Mutating a nanobody against indolepyruvate oxidoreductase subunit beta

The target is bacterial indolepyruvate oxidoreductase subunit beta: MSETTNMMLVGVGGQGTILASRVAAQLLLDAGFDVKMSEVHGMAQRGGSVTTHVRYGERVAAPTISPGQADFILAFECMEAARYAHFLKDGGAIVANTRRIPSLPILIGREAYPDDIPERMSARGIDVRWLDASGIATGLGNTRVENIVMLGAFSSVLPFQEDAWRQALGAVIPAKHLELNLAAFAAGRELTQR

The starting nanobody, numbered sequentially along its chain, is: QVQLVESGGGLVQAGGSLRLSCAASGSTFRIVFMGWYRQAPGKQREVVATSFSSGITYYADSVKGRFTISRDNDKNTVDLQMNNLKPEDTADYYCRAGYEDRLGIQDGYWGQGTQVTVSS

Computed backbone of the complex, before any changes:
Amino acid sequence: MSETTNMMLVGVGGQGTILASRVAAQLLLDAGFDVKMSEVHGMAQRGGSVTTHVRYGERVAAPTISPGQADFILAFECMEAARYAHFLKDGGAIVANTRRIPSLPILIGREAYPDDIPERMSARGIDVRWLDASGIATGLGNTRVENIVMLGAFSSVLPFQEDAWRQALGAVIPAKHLELNLAAFAAGRELTQR
Amino acid sequence: QVQLVESGGGLVQAGGSLRLSCAASGSTFRIVFMGWYRQAPGKQREVVATSFSSGITYYADSVKGRFTISRDNDKNTVDLQMNNLKPEDTADYYCRAGYEDRLGIQDGYWGQGTQVTVSS
């Protein structure tokens, strides 16, 4: 029988995590799954963490994921990948952006942004695929599609063909922005395809 | 380390053409894009054109129809054919390459630049 798959999208406010989660949810609904989604906003003093829990399967009872139960994590910000890594189940995977968005304490000099997060996570045996989505979005001429680059890279951990993802993007993204977002998605997906 | 070497810059009359070339050399990971940026005096560096390994290309609006980016995967080179040059195309032109290693961490590389001057 089918099992529930648990995905988390984590980042900082303003990074478009909600849009990315809505595209993913649309894909899953189009594929015929029961989908439950919960959006959680972090404490203001921690730079406005935003998490989205997306659960899908044949029947899903509750929208939230318990620690240790995430099959996959999509992280839009480097420190947020580390912050939520304890949600990942054994054998789960993280796709993470190298983007660093300092919190207020870091910006005013009271704390430092750790410079060794990828190394620490690798030393713990956590399966993380890192990419510089900011650089890719800049190379497409529009930094606002960084989230869709990340969604494209993430899409490879799920068993759906690119055409299904393109249809979901078409249903969610306004037509005037669709061509750029499709290009951003494709650029990200290529980085993680085998 | 990947090294990027630009060539082909110079002085040209308005309406003329130049072809810039950039070669990537050294130990390489998977190169995911190569492209051209430019910086005019007193301005911020801007993307001109990018060629992604997927086949996706991007052109800035100011150069569409006049510039063509092309990539040679066998030689790890990217060229920028610049036609119908205008004085406002005068800038330092920089090659950029992005790559991905097996750990997923990406470092972008920049060339040293080549000067293009378009006289009226």
């Amino acid at each position: 029988m089918s099992e529930t798959t648990n995905m988390m999208l984590v980042g900082v406010g303003g990074q478009g995590t909600i849009l990315a989660s809505r595209v993913a949810a649309q894909l899953l609904l189009d594929a015929g799954f029961d989908v439950k989604m919960s959006e959680v906003h972090g404490m203001a003093q921690r730079g406005g963490s935003v998490t989205t829990h997306v659960r899908y399967g044949e029947r899903v009872a509750a929208p939230t994921i318990s620690p240790g139960q995430a099959d996959f994590i999509l992280a839009f910000e480097c420190m947020e990948a580390a912050r939520y890594a304890h949600f990942l189940k054994d054998g789960g995977a993280i796709v993470a952006n190298t983007r660093r968005i300092p919190s207020l304490p870091i910006l005013i000099g009271r704390e430092a942004y750790p410079d060794d997060i990828p190394e620490r996570m690798s030393a713990r045996g956590i399966d993380v695929r890192w990419l510089d989505a900011s650089g890719i979005a800049t190379g497409l001429g529009n930094t606002r599609v960084e989230n869709i680059v990340m969604l494209g890279a993430f899409s490879s951990v799920l068993p759906f063909q690119e055409d299904a993802w393109r249809q979901a993007l078409g249903a969610v993204i306004p037509a005037k922005h669709l061509e750029l977002n499709l290009a951003a998605f494709a650029a990200g997906r290529e980085l993680t395809q085998r | 380390q990947v090294q990027l070497v630009e060539s082909g810059g110079g002085l040209v009359q308005a309406g003329g053409s130049l072809r810039l070339s950039c070669a990537a050399s050294g130990s390489t990971f998977r190169i995911v894009f190569m492209g051209w940026y430019r910086q005019a005096p007193g301005k911020q560096r801007e993307v001109v054109a990018t060629s992604f390994s997927s086949g996706i290309t991007y052109y800035a609006d100011s150069v569409k129809g006049r510039f063509t980016i092309s990539r040679d995967n066998d030689k790890n080179t990217v060229d920028l054919q610049m036609n119908n040059l205008k004085p406002e195309d005068t800038a330092d032109y920089y090659c950029r390459a992005g790559y991905e290693d097996r750990l997923g961490i990406q470092d972008g590389y920049w060339g040293q630049g080549t000067q293009v001057t378009v006289s009226s």

Every structure and effect here is predicted, and none comes from a measurement.

Variant 1. F33→Y changes a binder CDR1 residue that only grazes G135 and I136 on a target helix. Predicted affinity is much higher than for the starting design, and this variant becomes the reference for further mutations. Y33 packs against target I136. Tyrosine keeps the ring and adds a hydroxyl, which may help it settle against the helix.

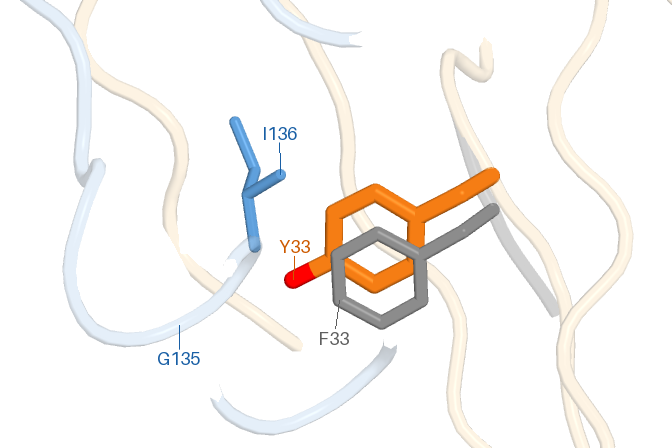
F33→Y beside target G135 and I136, with the old side chain gray, the new one orange and target residues blue. The close-ups each come from a single predicted structure, whose polar contacts are dashed; the discussion ignores those that don't recur across predictions.

Variant 2. L103→W alters a CDR3 residue whose backbone hydrogen-bonds to the backbone of target W130. The variant underperforms badly in silico, and no reliable binding pose emerges. Since tryptophan offers the same backbone groups, its bulk is the likelier problem.

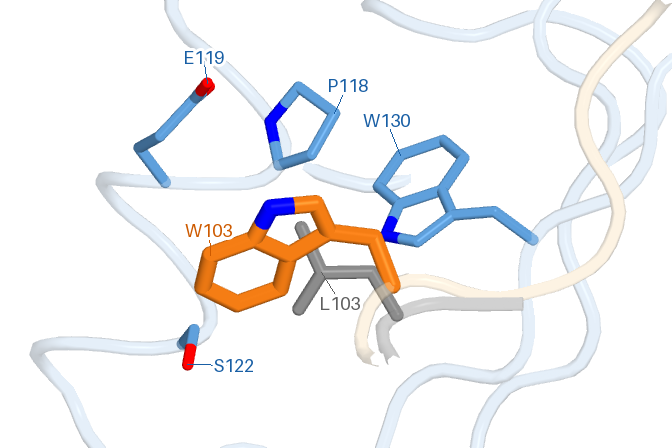
L103→W near target P118, E119, S122 and W130.

Variant 3. Q106→L replaces a CDR3 glutamine that brushes target D132. Predicted affinity is much lower, so the reference stands. Yet L106 packs against target L131, I136 and L191, and binder F52 gains contact with target G139. These gains do not explain the result, though losing a polar group beside the aspartate may matter.

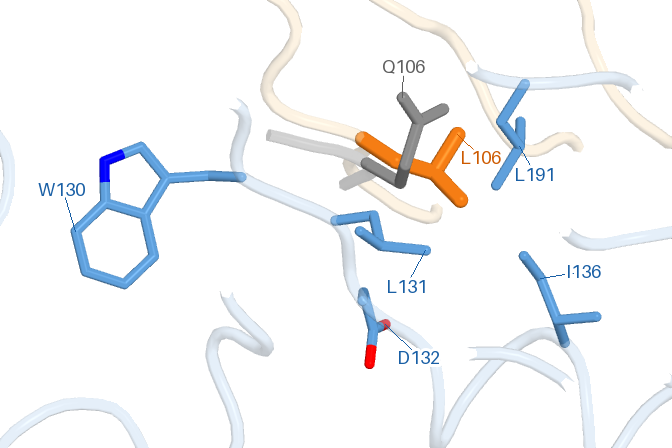
Q106→L among target L131, D132, I136 and L191.

Variant 4. I56→V, I105→Y and Q106→L come together. In CDR2, I56 rests on target A186, while in CDR3, I105 grazes target T98 and W130, and Q106 brushes target D132. The combination falls far below the reference in silico. Its pose is uncertain, and although Q106→L could account for the loss, the individual effects cannot be separated.

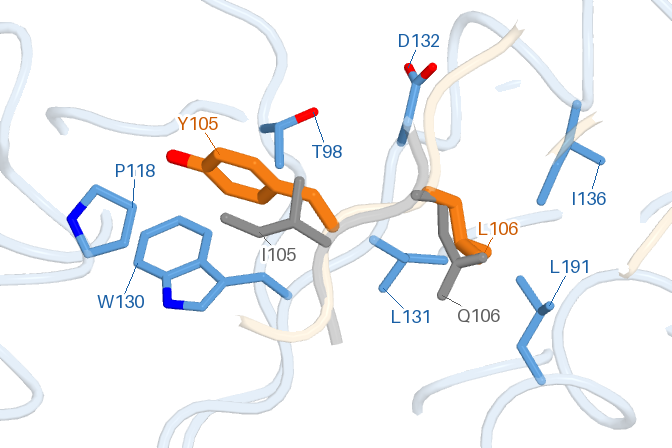
I105→Y and Q106→L near target T98, W130, L131 and D132.

Variant 5. G98→D adds a charged side chain at a CDR3 position with no consistent target contact. The result is much lower predicted affinity, without a dependable pose. Contacts offer no explanation, but the loop may need glycine's small size or flexibility.

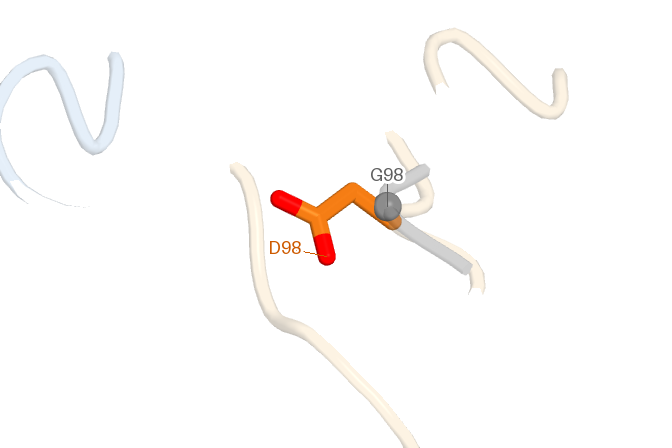
G98→D laid onto the reference pose, with no target residue close enough to draw.

Variant 6. Y58→K replaces a CDR2 ring that lies against target L140 and G141, where a helix gives way to a loop. In silico, the variant strongly underperforms and cannot be placed reliably. A flexible, charged lysine is probably a poor substitute for that flat packing surface.

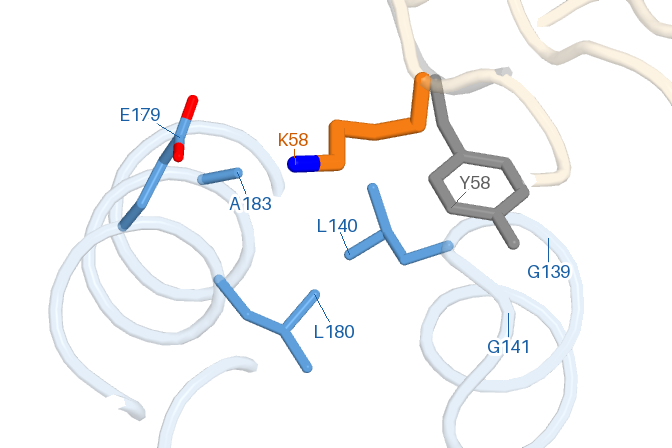
Y58→K laid onto the reference pose, near target G139, L140 and G141.

Variant 7. Y58→R changes the same tyrosine, still packed against target L140 and G141 in the reference. Predicted affinity is again much lower, and the pose is unresolved. Even arginine's planar tip does not replace the ring, suggesting that this patch prefers an uncharged aromatic. The binder keeps Y58.

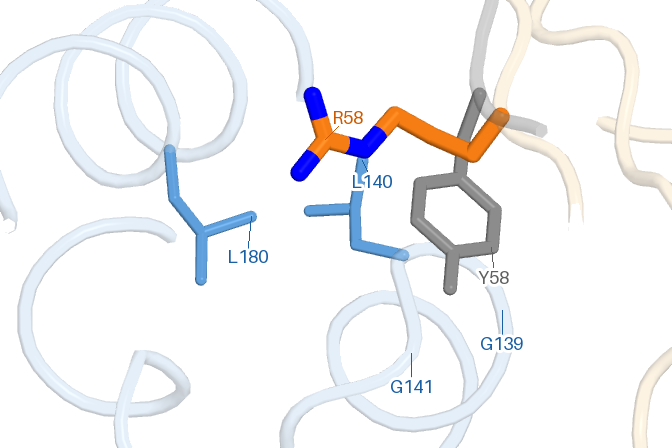
Y58→R near target G139, L140, G141 and L180.

Variant 8. T50→N and S54→K in CDR2 accompany I105→W in CDR3. Binder T50 packs against target G139 and hydrogen-bonds to its backbone, S54 hydrogen-bonds to target E190, and I105 lightly touches target T98 and W130. The trio outperforms the reference in silico and replaces it. N50 and K54 keep their packing but lose those hydrogen bonds, while W105 packs against target C78, T98, P118 and W130. Binder Y33 gains a hydrogen bond to target D132 and contact with G135, binder Q106 bonds to the D132 backbone, and binder E100 loses its salt bridge with target R129. The large indole plausibly fills space that isoleucine leaves open, but no single mutation can be credited.

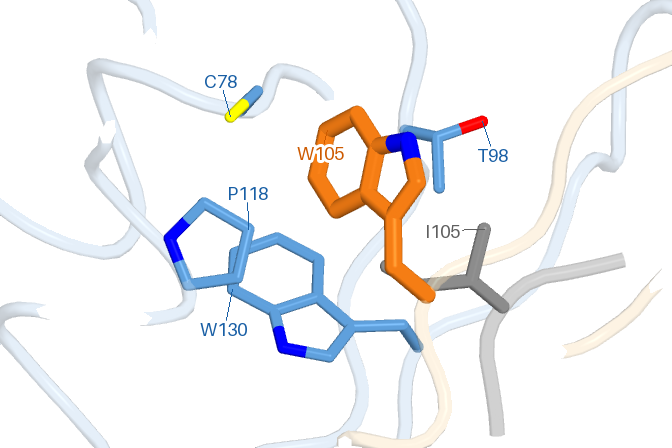
I105→W among target C78, T98, P118 and W130.

Variant 9. K54→G removes the CDR2 side chain that lies against target E190. Predicted affinity is higher, making this the new reference. G54 hardly reaches E190, so added contact is not the reason. Lysine forms no salt bridge there despite the opposite charges, and glycine may let the loop turn with less strain.

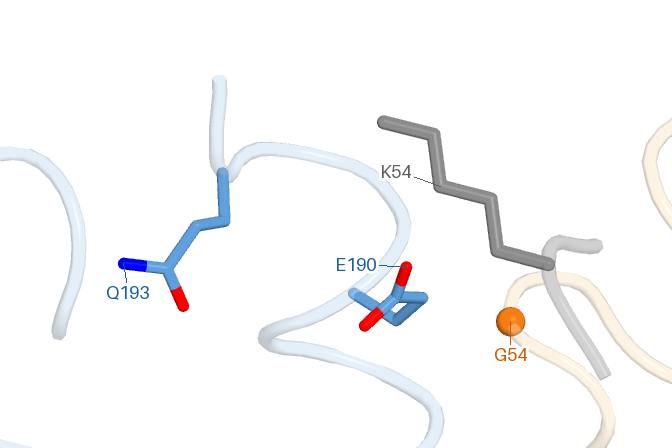
K54→G beside target E190 and Q193.

Variant 10. L103→W returns, with the binder's leucine now nestled against target P118 and E119. It underperforms by a wide margin in silico. W103 loses that packing and only skims target W130. As in variant 2, the indole may be too large for this spot.

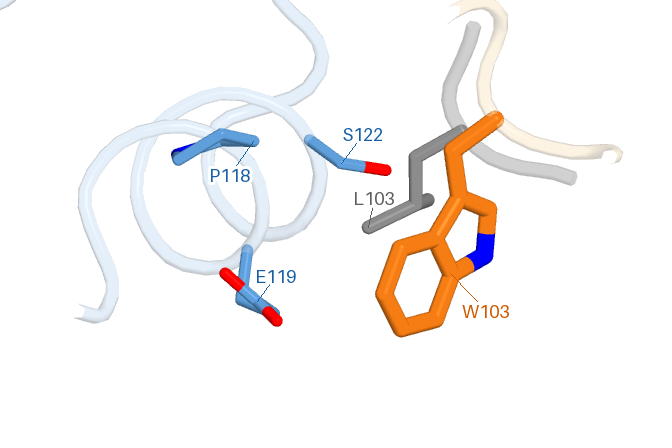
L103→W beside target P118, E119 and S122.

Variant 11. Q106→L now replaces a glutamine that packs against target L131 and D132 and hydrogen-bonds to the D132 backbone. Predicted affinity drops sharply, and no convincing pose is found. Leucine's side chain cannot form hydrogen bonds, which again suggests a need for polarity here.

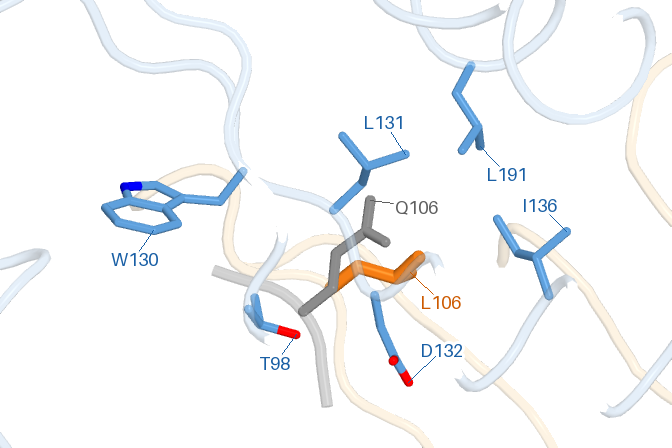
Q106→L near target W130, L131, D132 and I136.

Variant 12. E100→Q neutralizes a CDR3 residue that has no lasting target contact in the reference. Much lower predicted affinity follows. Q100 grazes target W130, while framework Y37 loses both its packing against target T138 and its hydrogen bond to the G139 backbone. The charge may act indirectly, by influencing the loop's shape or the binder's orientation.

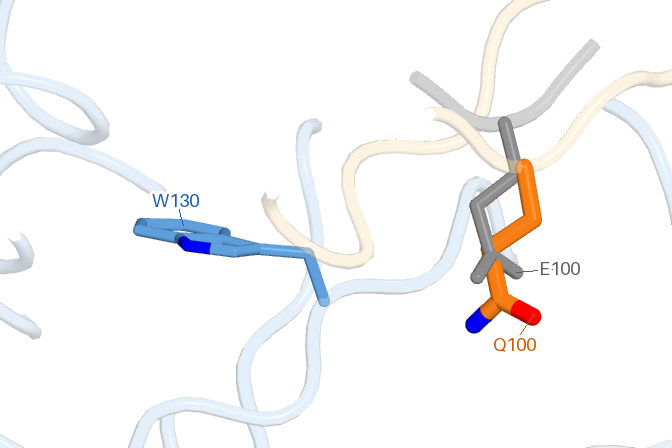
E100→Q beside target W130.

Variant 13. W105→Y shrinks the CDR3 aromatic that contacts target C78, T98, P118 and W130. The reference far outperforms it in silico. Y105 keeps the other contacts but loses C78, and a new salt bridge from binder R96 to target D132 does not compensate. This isolated change suggests that tryptophan's greater reach and nonpolar surface matter.

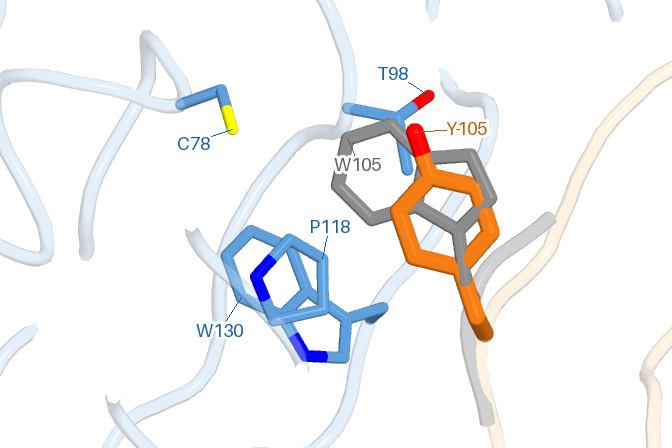
W105→Y among target C78, T98, P118 and W130.

Variant 14. F52→L and Y58→L in CDR2 join G108→D in CDR3. Binder F52 covers target I136, G139 and L140, Y58 rests on target L140 and G141, and G108 just reaches target D132. Predicted affinity is far lower, with no trustworthy pose. Losing the rings, placing an acid near D132, or both could be responsible.

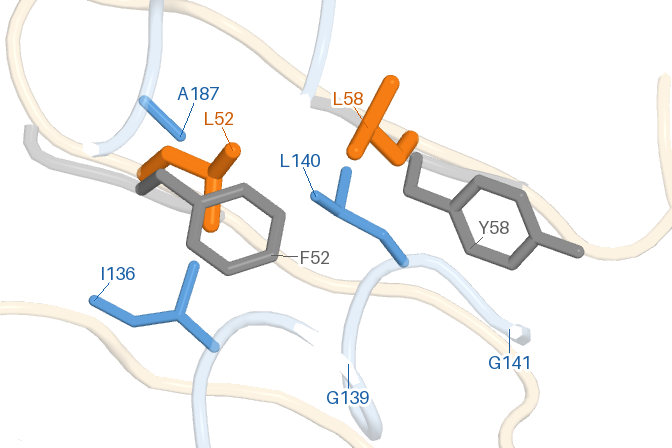
F52→L and Y58→L laid onto the reference pose, near target I136, G139, L140 and G141.

Variant 15. Q106→D swaps the amide that contacts target L131 and D132 for a shorter acid. The variant heavily underperforms in silico, and its placement is uncertain. Polarity alone seems insufficient: aspartate lacks glutamine's reach and side-chain hydrogen-bond donor, and it may repel D132.

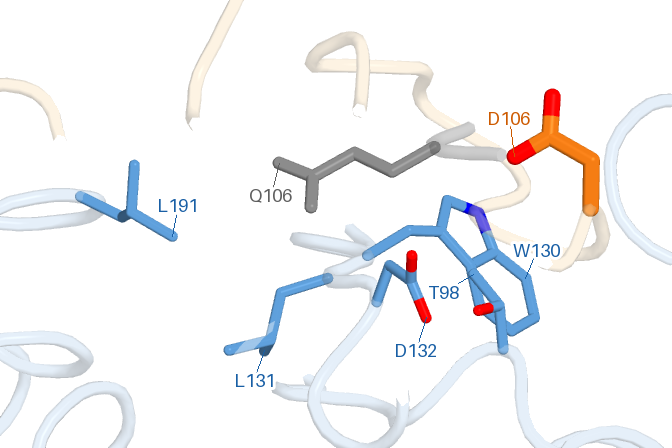
Q106→D laid onto the reference pose, near target W130, L131 and D132.

Variant 16. G54→S, Y99→F and Q106→D are combined. Binder G54 skims target E190, Y99 in CDR3 has no regular target partner, and Q106 hydrogen-bonds to the backbone of target D132. Predicted affinity comes out much lower, again without a settled pose. Q106→D does comparable harm alone, so little can be inferred about the other two mutations.

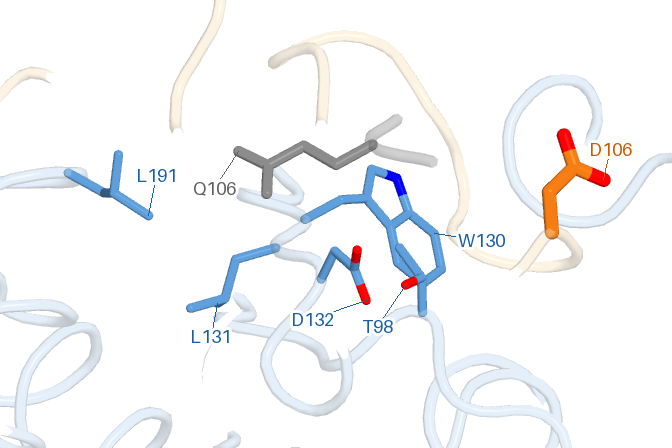
Q106→D from this combination laid onto the reference pose, near target L131, D132 and L191.

The best design overall is variant 9, which carries F33→Y, T50→N, S54→G and I105→W relative to the start. Its predicted affinity is much higher than the starting nanobody's, and its interface is modelled with confidence.

Its sequence is: QVQLVESGGGLVQAGGSLRLSCAASGSTFRIVYMGWYRQAPGKQREVVANSFSGGITYYADSVKGRFTISRDNDKNTVDLQMNNLKPEDTADYYCRAGYEDRLGWQDGYWGQGTQVTVSS

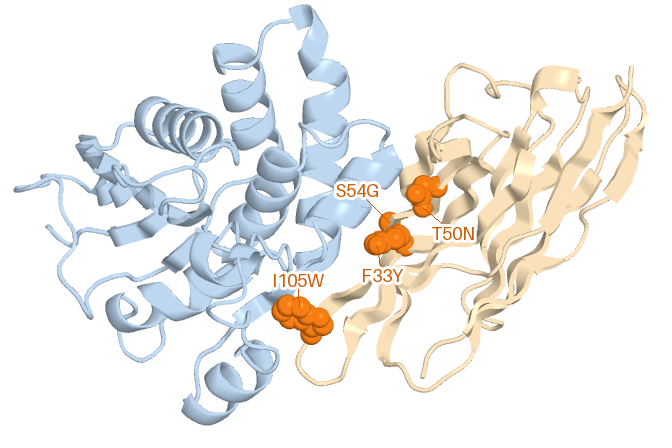
The whole final complex, with the target pale blue, the binder pale orange and side chains that differ from the start as orange spheres.

The predictions favor a binder that lays aromatic rings along target G135 to G141. Binder Y33 covers target G135 and I136 and hydrogen-bonds to D132, framework Y37 engages target T138 and G139, and binder F52 and Y58 share target L140. Around them, binder V47 and N50 meet target G139, while the aliphatic V32 and I56 rest on target L191 and A186, respectively.

In CDR3, the predictions favor a medium-sized leucine at 103 against target P118 and E119, a broad tryptophan at 105 reaching target C78, and a neutral glutamine at 106 bonding to the target's D132 backbone. They also prefer glycine at binder positions 54 and 98 and glutamate at 100, despite little direct contact. The changes to avoid are a positive charge at 58, tryptophan at 103, a smaller ring at 105, and leucine or aspartate at 106.